We began with a minibinder of 66 residues, modeled against an immunoglobulin domain-containing protein from Archelosauria. It sat mostly against the target's loops, touching them with two of its helices and two stretches of loop.

The target sequence, which may be just one domain of the protein, was: MGPTPAFLVLLGAMWTCLLSAAPQAFPAPSISLIPSGSIIPGTNMIIRCWADLSGMRFLLYKVGVLDALRHVEPAGNKGEFPITNARQEDSGNYTCRYQTLDEPPKWSYHSNPVELVVKGIPSEIPTCQAKSSQHQPSP

The starting binder was: QPGRMYTAEELRRMDRAERRRVFAEPLGQPDRARFDRIFDRFLEAALRSGAPVDAQDFRYFFRAAQ

The two are predicted to dock like this:
Amino acid sequence: MGPTPAFLVLLGAMWTCLLSAAPQAFPAPSISLIPSGSIIPGTNMIIRCWADLSGMRFLLYKVGVLDALRHVEPAGNKGEFPITNARQEDSGNYTCRYQTLDEPPKWSYHSNPVELVVKGIPSEIPTCQAKSSQHQPSP
Amino acid sequence: QPGRMYTAEELRRMDRAERRRVFAEPLGQPDRARFDRIFDRFLEAALRSGAPVDAQDFRYFFRAAQ
């Protein structure tokens, strides 16, 4: 028996809601740093992005900067962004996304951010010092 | 709605109340005139870029601008 609420009258209203709920972008890619973790200045490293789709252009962003920093043409399902001789100013949060090569292109969501930390010369390293140190410190 | 992405054209079509609801609310209660000026700059940058943006993009843009 269940009289469905054929209040599908709500369908009129629901129809309007359904129109506004469609997904608007391809799924976000994955992102990682190679090597992971914080690095010291001068390290060479790669930011890697990848997705389950092939044939996409990948774009790299630094959070806070609206224009892409770099892009790479399609190469399989990934985009790699080398950073050579990393410096402290390279530190920050990075995301990536990909696009089709159509005109206009279709876009993915941004990846989760990944934080690159390029350490300065250690000056606040811990530690258990004893008031400082013991004498000797040598960094 | 957080996490949603908008094209620059969608942003252009938003009226001021919607812009505040989507983009200002996560920032607390910024001054209206400052928000509007920075949003106009954000919209101009999004139009030039051609890439869609989200509220987090605006939050960081706003922080960098003021």
């Amino acid at each position: 028996m269940g009289p469905t609420p054929a209040f599908l009258v709500l369908l009129g209203a629901m129809w309007t809601c359904l129109l506004s709920a469609a997904p608007q972008a391809f799924p976000a890619p994955s992102i990682s740093l190679i090597p992971s973790g914080s690095i010291i200045p001068g390290t060479n490293m790669i930011i890697r992005c990848w997705a389950d789709l092939s044939g996409m252009r990948f774009l790299l962003y630094k959070v806070g900067v609206l224009d892409a920093l770099r892009h790479v043409e399609p190469a399989g399902n990934k985009g790699e962004f080398p950073i050579t001789n990393a410096r402290q100013e390279d530190s920050g949060n990075y995301t990536c996304r990909y696009q089709t090569l159509d005109e206009p292109p279709k876009w993915s969501y941004h990846s989760n951010p990944v934080e690159l930390v390029v350490k300065g010369i250690p000056s606040e390293i811990p530690t258990c010092q004893a008031k400082s140190s013991q004498h000797q410190p040598s960094p | 709605q957080p996490g949603r992405m908008y094209t620059a054209e969608e942003l252009r079509r938003m009226d001021r109340a919607e812009r505040r609801r989507v983009f200002a609310e996560p920032l607390g209660q910024p001054d209206r005139a400052r928000f509007d000026r920075i949003f106009d700059r954000f919209l101009e940058a999004a139009l030039r870029s051609g890439a869609p943006v989200d509220a987090q993009d605006f939050r960081y843009f706003f922080r960098a601008a003021q």

Near the binder's N-terminus, Met5 lay against the target's Tyr109. Further along, the binder's Ala51 and Pro52 rested on the target's Trp107, and the backbone of Pro52 made a hydrogen bond to the target's Arg97. Phe42 in the binder's third helix and Asp57 in its fourth both met the target's Leu66, while the binder's Tyr60 leaned on the target's Val63.

Every structure and every shift in binding here came from computation, not from measurement. A script chose the changes, all of them in the binder, and each candidate was built on and compared with the best design so far, which I'll call the reference.

When Met5 to Gln was modeled, the complex was essentially unaffected. Glutamine, similar in length to methionine but with a polar tip, kept the packing against the target's Tyr109, and a backbone hydrogen bond to the target's Gln24 appeared. That bond brought no clear predicted benefit, so the starting design remained the reference.

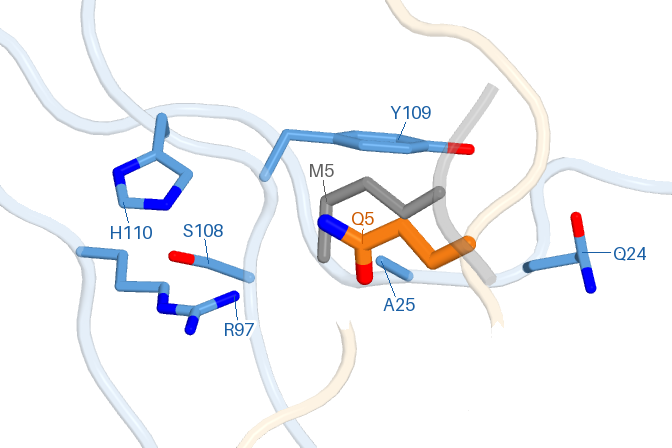
Met5 to Gln near the target's Gln24 and Tyr109, with the old side chain in gray, the new one in orange and the target's residues in blue. Here and below, any dashes link polar atoms that lie close in one sampled model; the description keeps to bonds found in a majority of the models.

The next candidate combined Gly3 to Ser, Met5 to Gln, Met14 to Ser and Tyr60 to Trp, and it was predicted to be a better binder than the reference. This time Gln5 hydrogen-bonded to the target's Arg97 and the backbone of its Ser108, while staying against its Tyr109. Ser3, like the glycine, only grazed that tyrosine. The larger ring of Trp60 covered the target's Gly64 as well as Val63. Ser14, unlike the methionine, touched the target's Leu19, as did the binder's Tyr6 and Leu11, and the binder's Glu18 reached the target's Cys17. No single change could take the credit, and all four were carried forward.

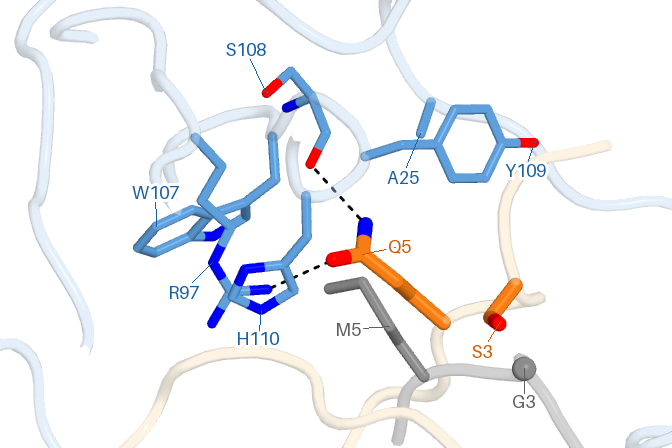
Met5 to Gln and Gly3 to Ser, with the target's Arg97, Ser108 and Tyr109.

In simulations, the Tyr6 to Ile candidate was predicted to bind far less favorably than the reference. The tyrosine had packed on the target's Leu19 and hydrogen-bonded to its backbone, whereas isoleucine, shorter and without a hydroxyl, held no steady contact. The binder shifted, Gln5 lost its bonds to the target's Arg97 and Ser108, and Leu11 left the target's Leu19. The binder's Arg48 gained a salt bridge to the target's Asp67, and its Phe61 met the target's Leu66, but these did not compensate. Tyr6 seemed to be anchoring that pose, and it stayed.

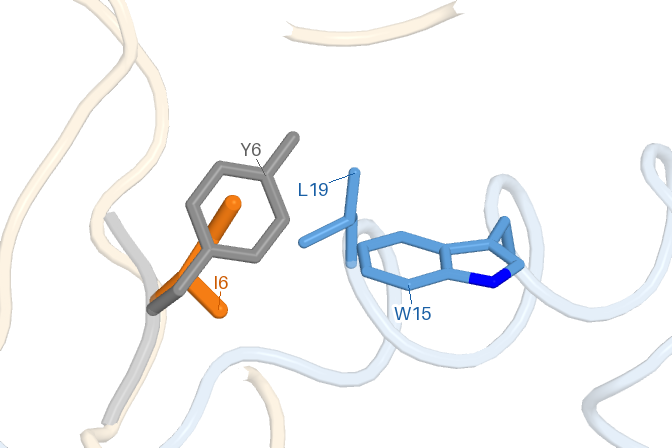
Tyr6 to Ile near the target's Trp15 and Leu19, with the old binder laid onto the new pose.

When Asp57 to Glu was modeled, the complex was stabilized. Aspartate had simply lain against the target's Leu66. Glutamate formed a salt bridge with the target's Arg97, and both packed on and hydrogen-bonded to its His110. The charge was the same, so the likely advantage was reach, from one extra methylene group. The pose moved too: the binder's Gln5 and Pro52 gave up their bonds to the target's Arg97, and Gln5 traded the target's Ser108 for a backbone pairing with its Ala22. The binder's Glu10 and Ala45 settled on the target's Leu19 and Leu66, respectively. This became the reference.

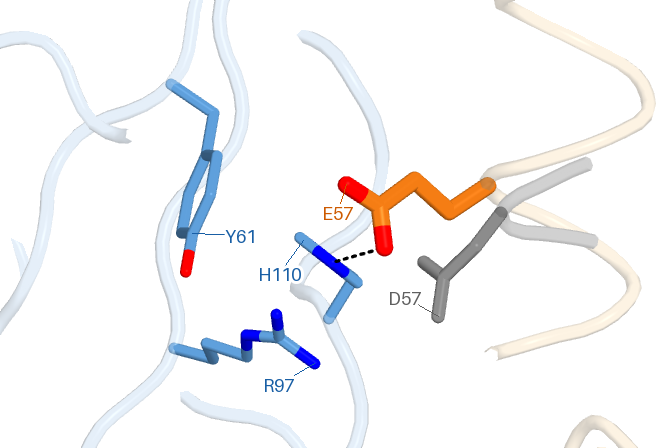
Asp57 to Glu with the target's Tyr61, Arg97 and His110, the old binder being laid onto the new pose.

With Phe42 to Trp, Ala45 to Tyr and Pro52 to Tyr together, the candidate was predicted to be a far worse binder, and it had no reliable placement on the target. Phe42 and Ala45 had both lain against the target's Leu66, and Pro52 against its Trp107. All three replacements were larger, so crowding was a plausible cause, as was losing proline's hold on the loop's shape. We could not separate these effects, and none of the changes was kept.

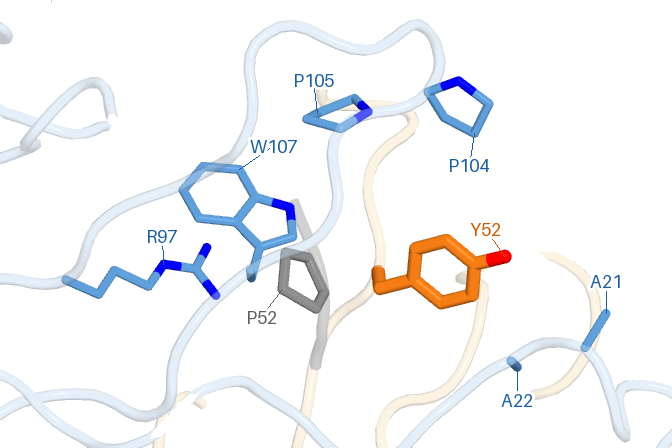
Pro52 to Tyr, with the target's Arg97, Pro104, Pro105 and Trp107.

In simulations, Phe42 to Leu on its own also made the computed binding far less favorable, again leaving the pose uncertain. Leucine is hydrophobic, but it lacks the broad, flat face that phenylalanine had presented to the target's Leu66. Hydrophobicity alone was apparently not enough here, and the reference kept its phenylalanine.

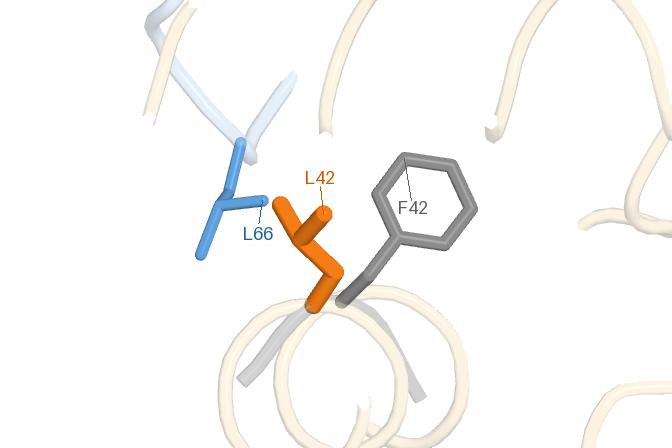
Phe42 to Leu beside the target's Leu66, with the candidate laid onto the earlier design's pose.

When Leu11 to Ala, Phe23 to Tyr, Glu57 to Asp and Phe61 to Tyr were modeled together, the complex was greatly destabilized, with no dependable pose. In the reference, Leu11 had touched the target's Leu19, Phe61 its Gly64 and Leu66, and Glu57 its Arg97 and His110, while Phe23 had no steady partner. Returning to aspartate undid an earlier gain, but designs carrying it had still docked, so the other changes probably contributed. The set was dropped.

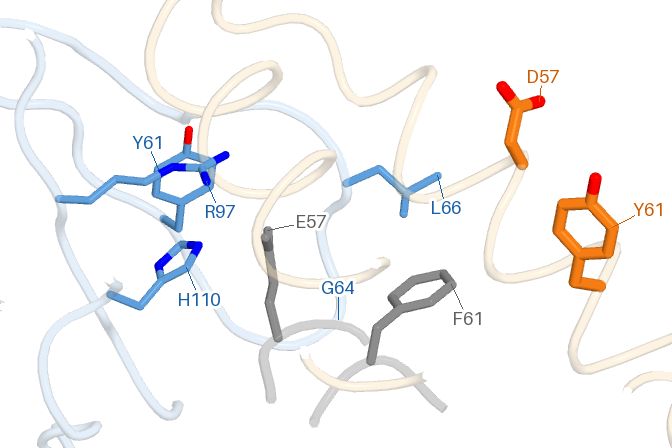
Phe61 to Tyr and Glu57 to Asp near the target's Gly64, Leu66, Arg97 and His110, with the candidate laid onto the earlier design's pose.

The candidate with Ser3 to Val, Arg48 to His and Ala64 to Lys was a far worse binder in the prediction, and it too could not be placed with confidence. Arg48 had formed a salt bridge with the target's Asp67, which the shorter, mostly neutral histidine would struggle to replace. Ser3 had only brushed the target's Tyr109, and Ala64 its Val63 and Gly64, although bulkier side chains might have fitted poorly at either spot. The reference stood.

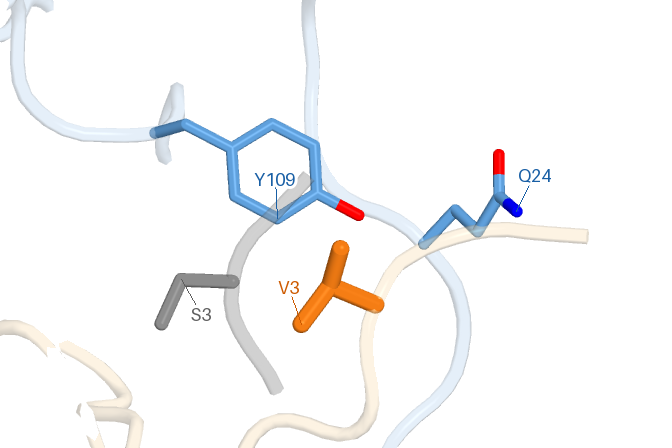
Ser3 to Val near the target's Gln24 and Tyr109, with the candidate laid onto the earlier design's pose.

In simulations, the candidate with Arg4 to Tyr and Arg37 to Glu was predicted to bind more favorably than the reference. The contacts did not explain why. Tyrosine skimmed the target's Ala21 just as arginine had, and position 37 had no steady partner either way. The binder's Pro2 even left the target's Tyr109, and its Glu10 left the target's Leu19. Both changes were carried forward.

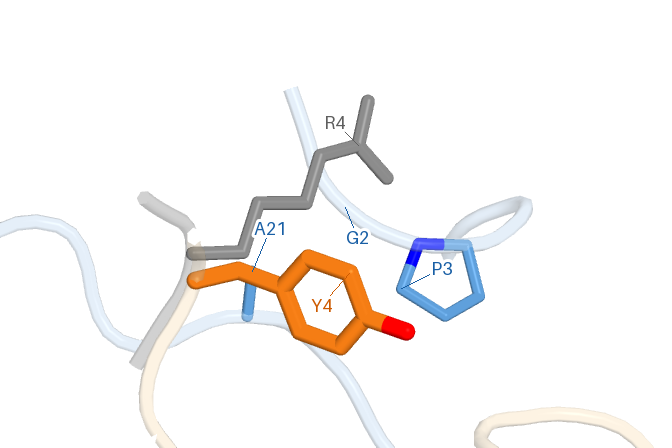
Arg4 to Tyr, with the target's Gly2, Pro3 and Ala21.

When Ala24 to Tyr, Asp40 to Glu and Phe62 to Tyr were modeled, the complex was stabilized. None of these positions held a steady contact before or after, so the effect was presumably indirect. The binder shifted, bringing Pro2 back to the target's Tyr109 and Tyr4 onto the target's Gln24, to which Gln5 made a backbone hydrogen bond. Meanwhile the binder's Tyr6 and Leu11 came off the target's Leu19, and Tyr6 also left its Ser20, so that patch was evidently dispensable in this pose. This became the reference.

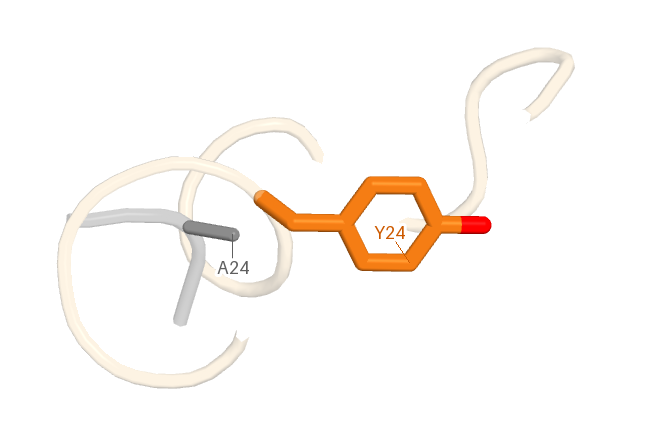
Ala24 to Tyr, with no target residue close enough to be drawn.

Next came Tyr4 to Arg with Trp60 to Leu, a candidate predicted to be a far worse binder and left without a trustworthy pose. Tyr4 had rested on the target's Gln24, and Trp60 had spanned its Val63, Thr95 and Pro113, a surface leucine could hardly cover. Earlier designs had docked with Arg4, which cast suspicion on the loss of tryptophan without proving it. Neither change was kept.

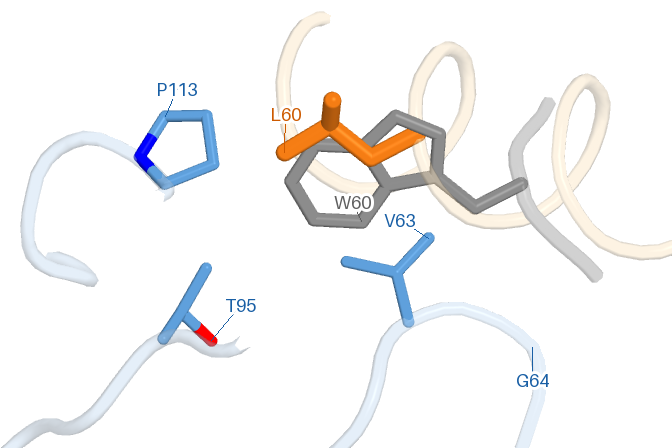
Trp60 to Leu among the target's Val63, Gly64, Thr95 and Pro113.

In simulations, the candidate with Tyr4 to Leu alone was computed to bind less favorably than the reference. Leucine failed to maintain the contact with the target's Gln24. A flat aromatic ring can lie along a glutamine side chain more readily than a short branched one, which may be why tyrosine suited this pose. Tyr4 was retained.

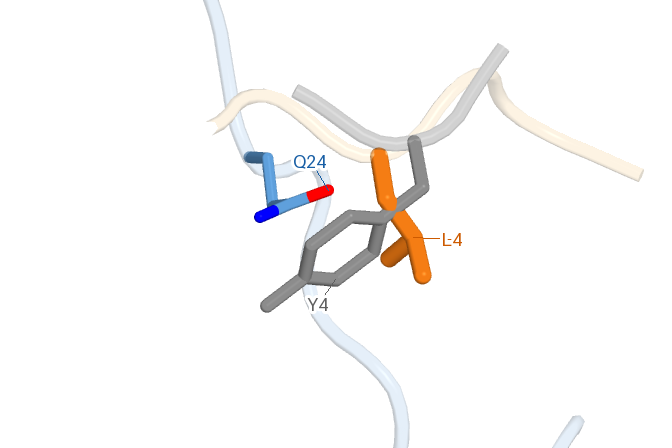
Tyr4 to Leu beside the target's Gln24.

When Tyr4 to Asp, Gln5 to Ser and Phe42 to Met were modeled, the complex was strongly destabilized. Asp4 found no steady partner, and Ser5 still touched the target's Tyr109 but lost both the packing and the backbone bond to its Gln24. Met42 stayed on the target's Leu66, although the binder's Val53 slipped off it. The binder's Pro2 left the target's Tyr109, and its Phe61 and Ala64 rearranged around the target's Val63 and Gly64. Letting go of Gln24 was a likely part of the cost, and the reference was unchanged.

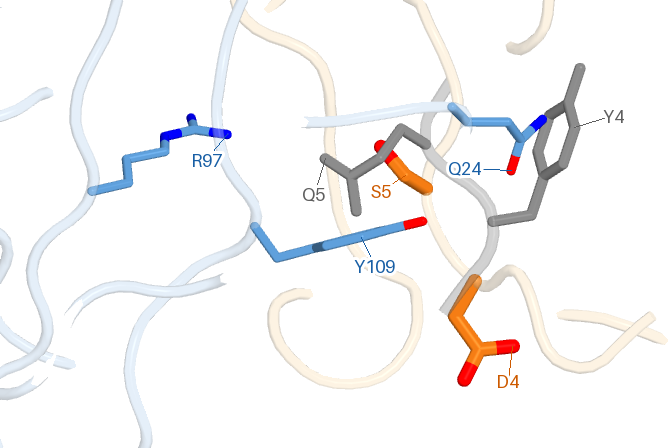
Gln5 to Ser and Tyr4 to Asp, with the target's Gln24, Arg97 and Tyr109.

The Phe61 to Met candidate was predicted to be a worse binder than the reference. Phenylalanine had packed against the target's Leu66, whereas methionine made only glancing contact with that residue and with Gly64. The binder's Ala64 also lost its hold on the target's Gly64. A rigid ring seemed to fill this space better than a flexible chain, so Phe61 stayed.

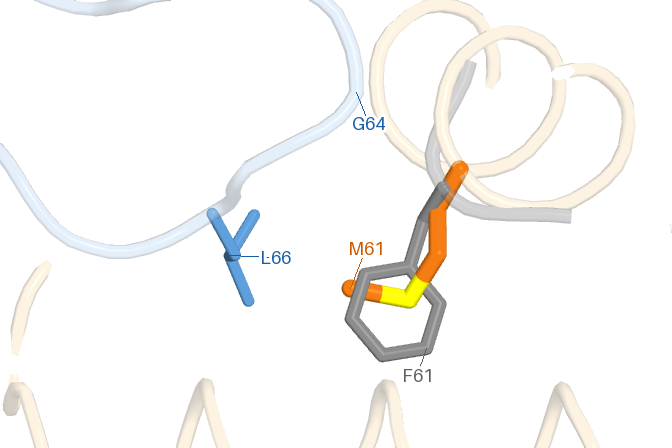
Phe61 to Met near the target's Gly64 and Leu66.

In simulations, the candidate combining Gln5 to Leu, Tyr24 to Ala and Trp60 to Tyr was predicted to bind far less favorably. Leu5 packed on the target's Ala25 and Tyr109 but no longer engaged its Gln24. Tyr60 kept only the target's Val63, giving up Thr95 and Pro113, and the binder's position 24 remained out of steady contact. As the pose moved, the binder's Tyr4, Arg48 and Phe61 parted from the target's Gln24, Asp67 and Leu66, respectively. With losses so widespread, no one change could be blamed, and all were discarded.

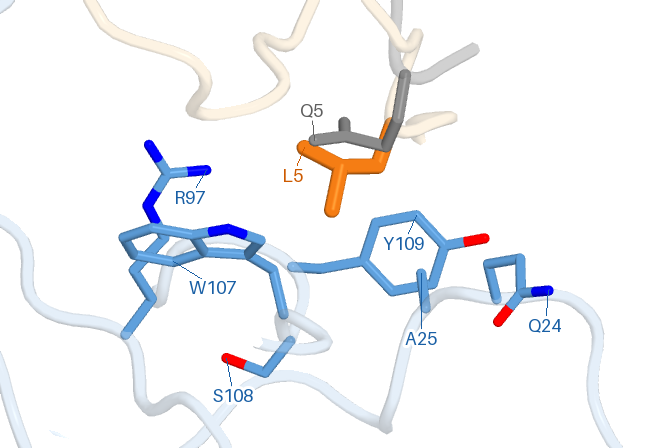
Gln5 to Leu, with the target's Gln24, Ala25, Ser108 and Tyr109.

When Pro2 to Leu, Val22 to Ile and Arg59 to Ile were modeled, the complex was stabilized. Leu2 gave up proline's contact with the target's Tyr109, and the other two positions had no steady partner before or after. The binder's Gln5 regained a hydrogen bond to the backbone of the target's Ser108, but the contacts otherwise said little about the gain. All three changes were kept.

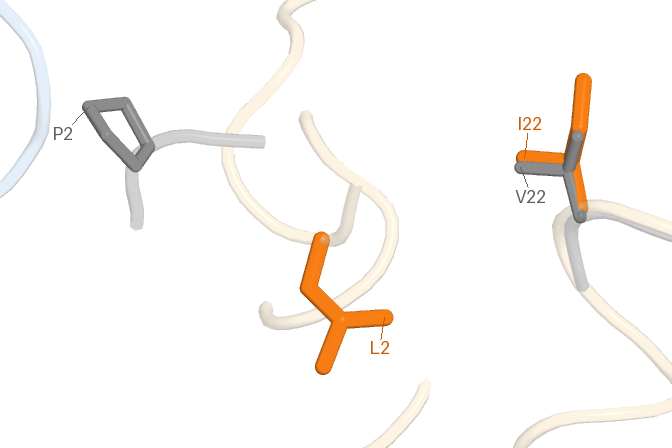
Pro2 to Leu and Val22 to Ile, with the old binder laid onto the new pose and no target residue close enough to be drawn.

That candidate was the best overall, predicted to bind far better than the starting design and with a confidently modeled interface.

Its sequence was: QLSYQYTAEELRRSDRAERRRIFYEPLGQPDRARFDEIFERFLEAALRSGAPVDAQEFIWFYRAAQ

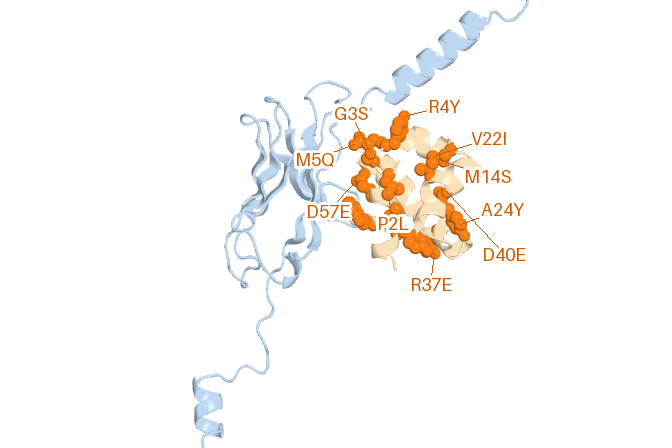
The whole final complex, with the target in pale blue, the binder in pale orange and the side chains that differ from the start as orange spheres.

So what did this target want from a binder? The predictions favored a hydrophobic cluster around the target's Leu66, with phenylalanines at binder positions 42 and 61 supported by Ala45 and Val53. Beside it they favored a broad tryptophan at 60, across the target's Val63, Thr95 and Pro113, although that residue was never changed alone. The binder's small Ala64 sat on the target's Gly64, and its Ala51 and Pro52 lay on the target's Trp107, with the Pro52 backbone bonded to the target's Arg97.

Among the polar contacts, the models preferred glutamate to aspartate at binder position 57, where it reached the target's His110. That hydrogen bond lasted into the final design, while the salt bridge to the target's Arg97 did not. The binder's Arg48 supplied a long, positive partner for the target's Asp67. At the binder's N-terminus, Ser3 touched the target's Tyr109, an aromatic Tyr4 lay on its Gln24, and Gln5 bonded to its Gln24 and Ser108, though glutamine alone had made no clear difference.

The predictions argued most directly against swapping the binder's aromatic residues at 4, 6, 42 and 61 for the nonaromatic ones tried. More tentatively, they disfavored shrinking Trp60, replacing Arg48 or adding bulk at 42, 45 and 52 together. Several predicted gains came from changes with little or no contact with the target, so the rest of the binder deserved attention too.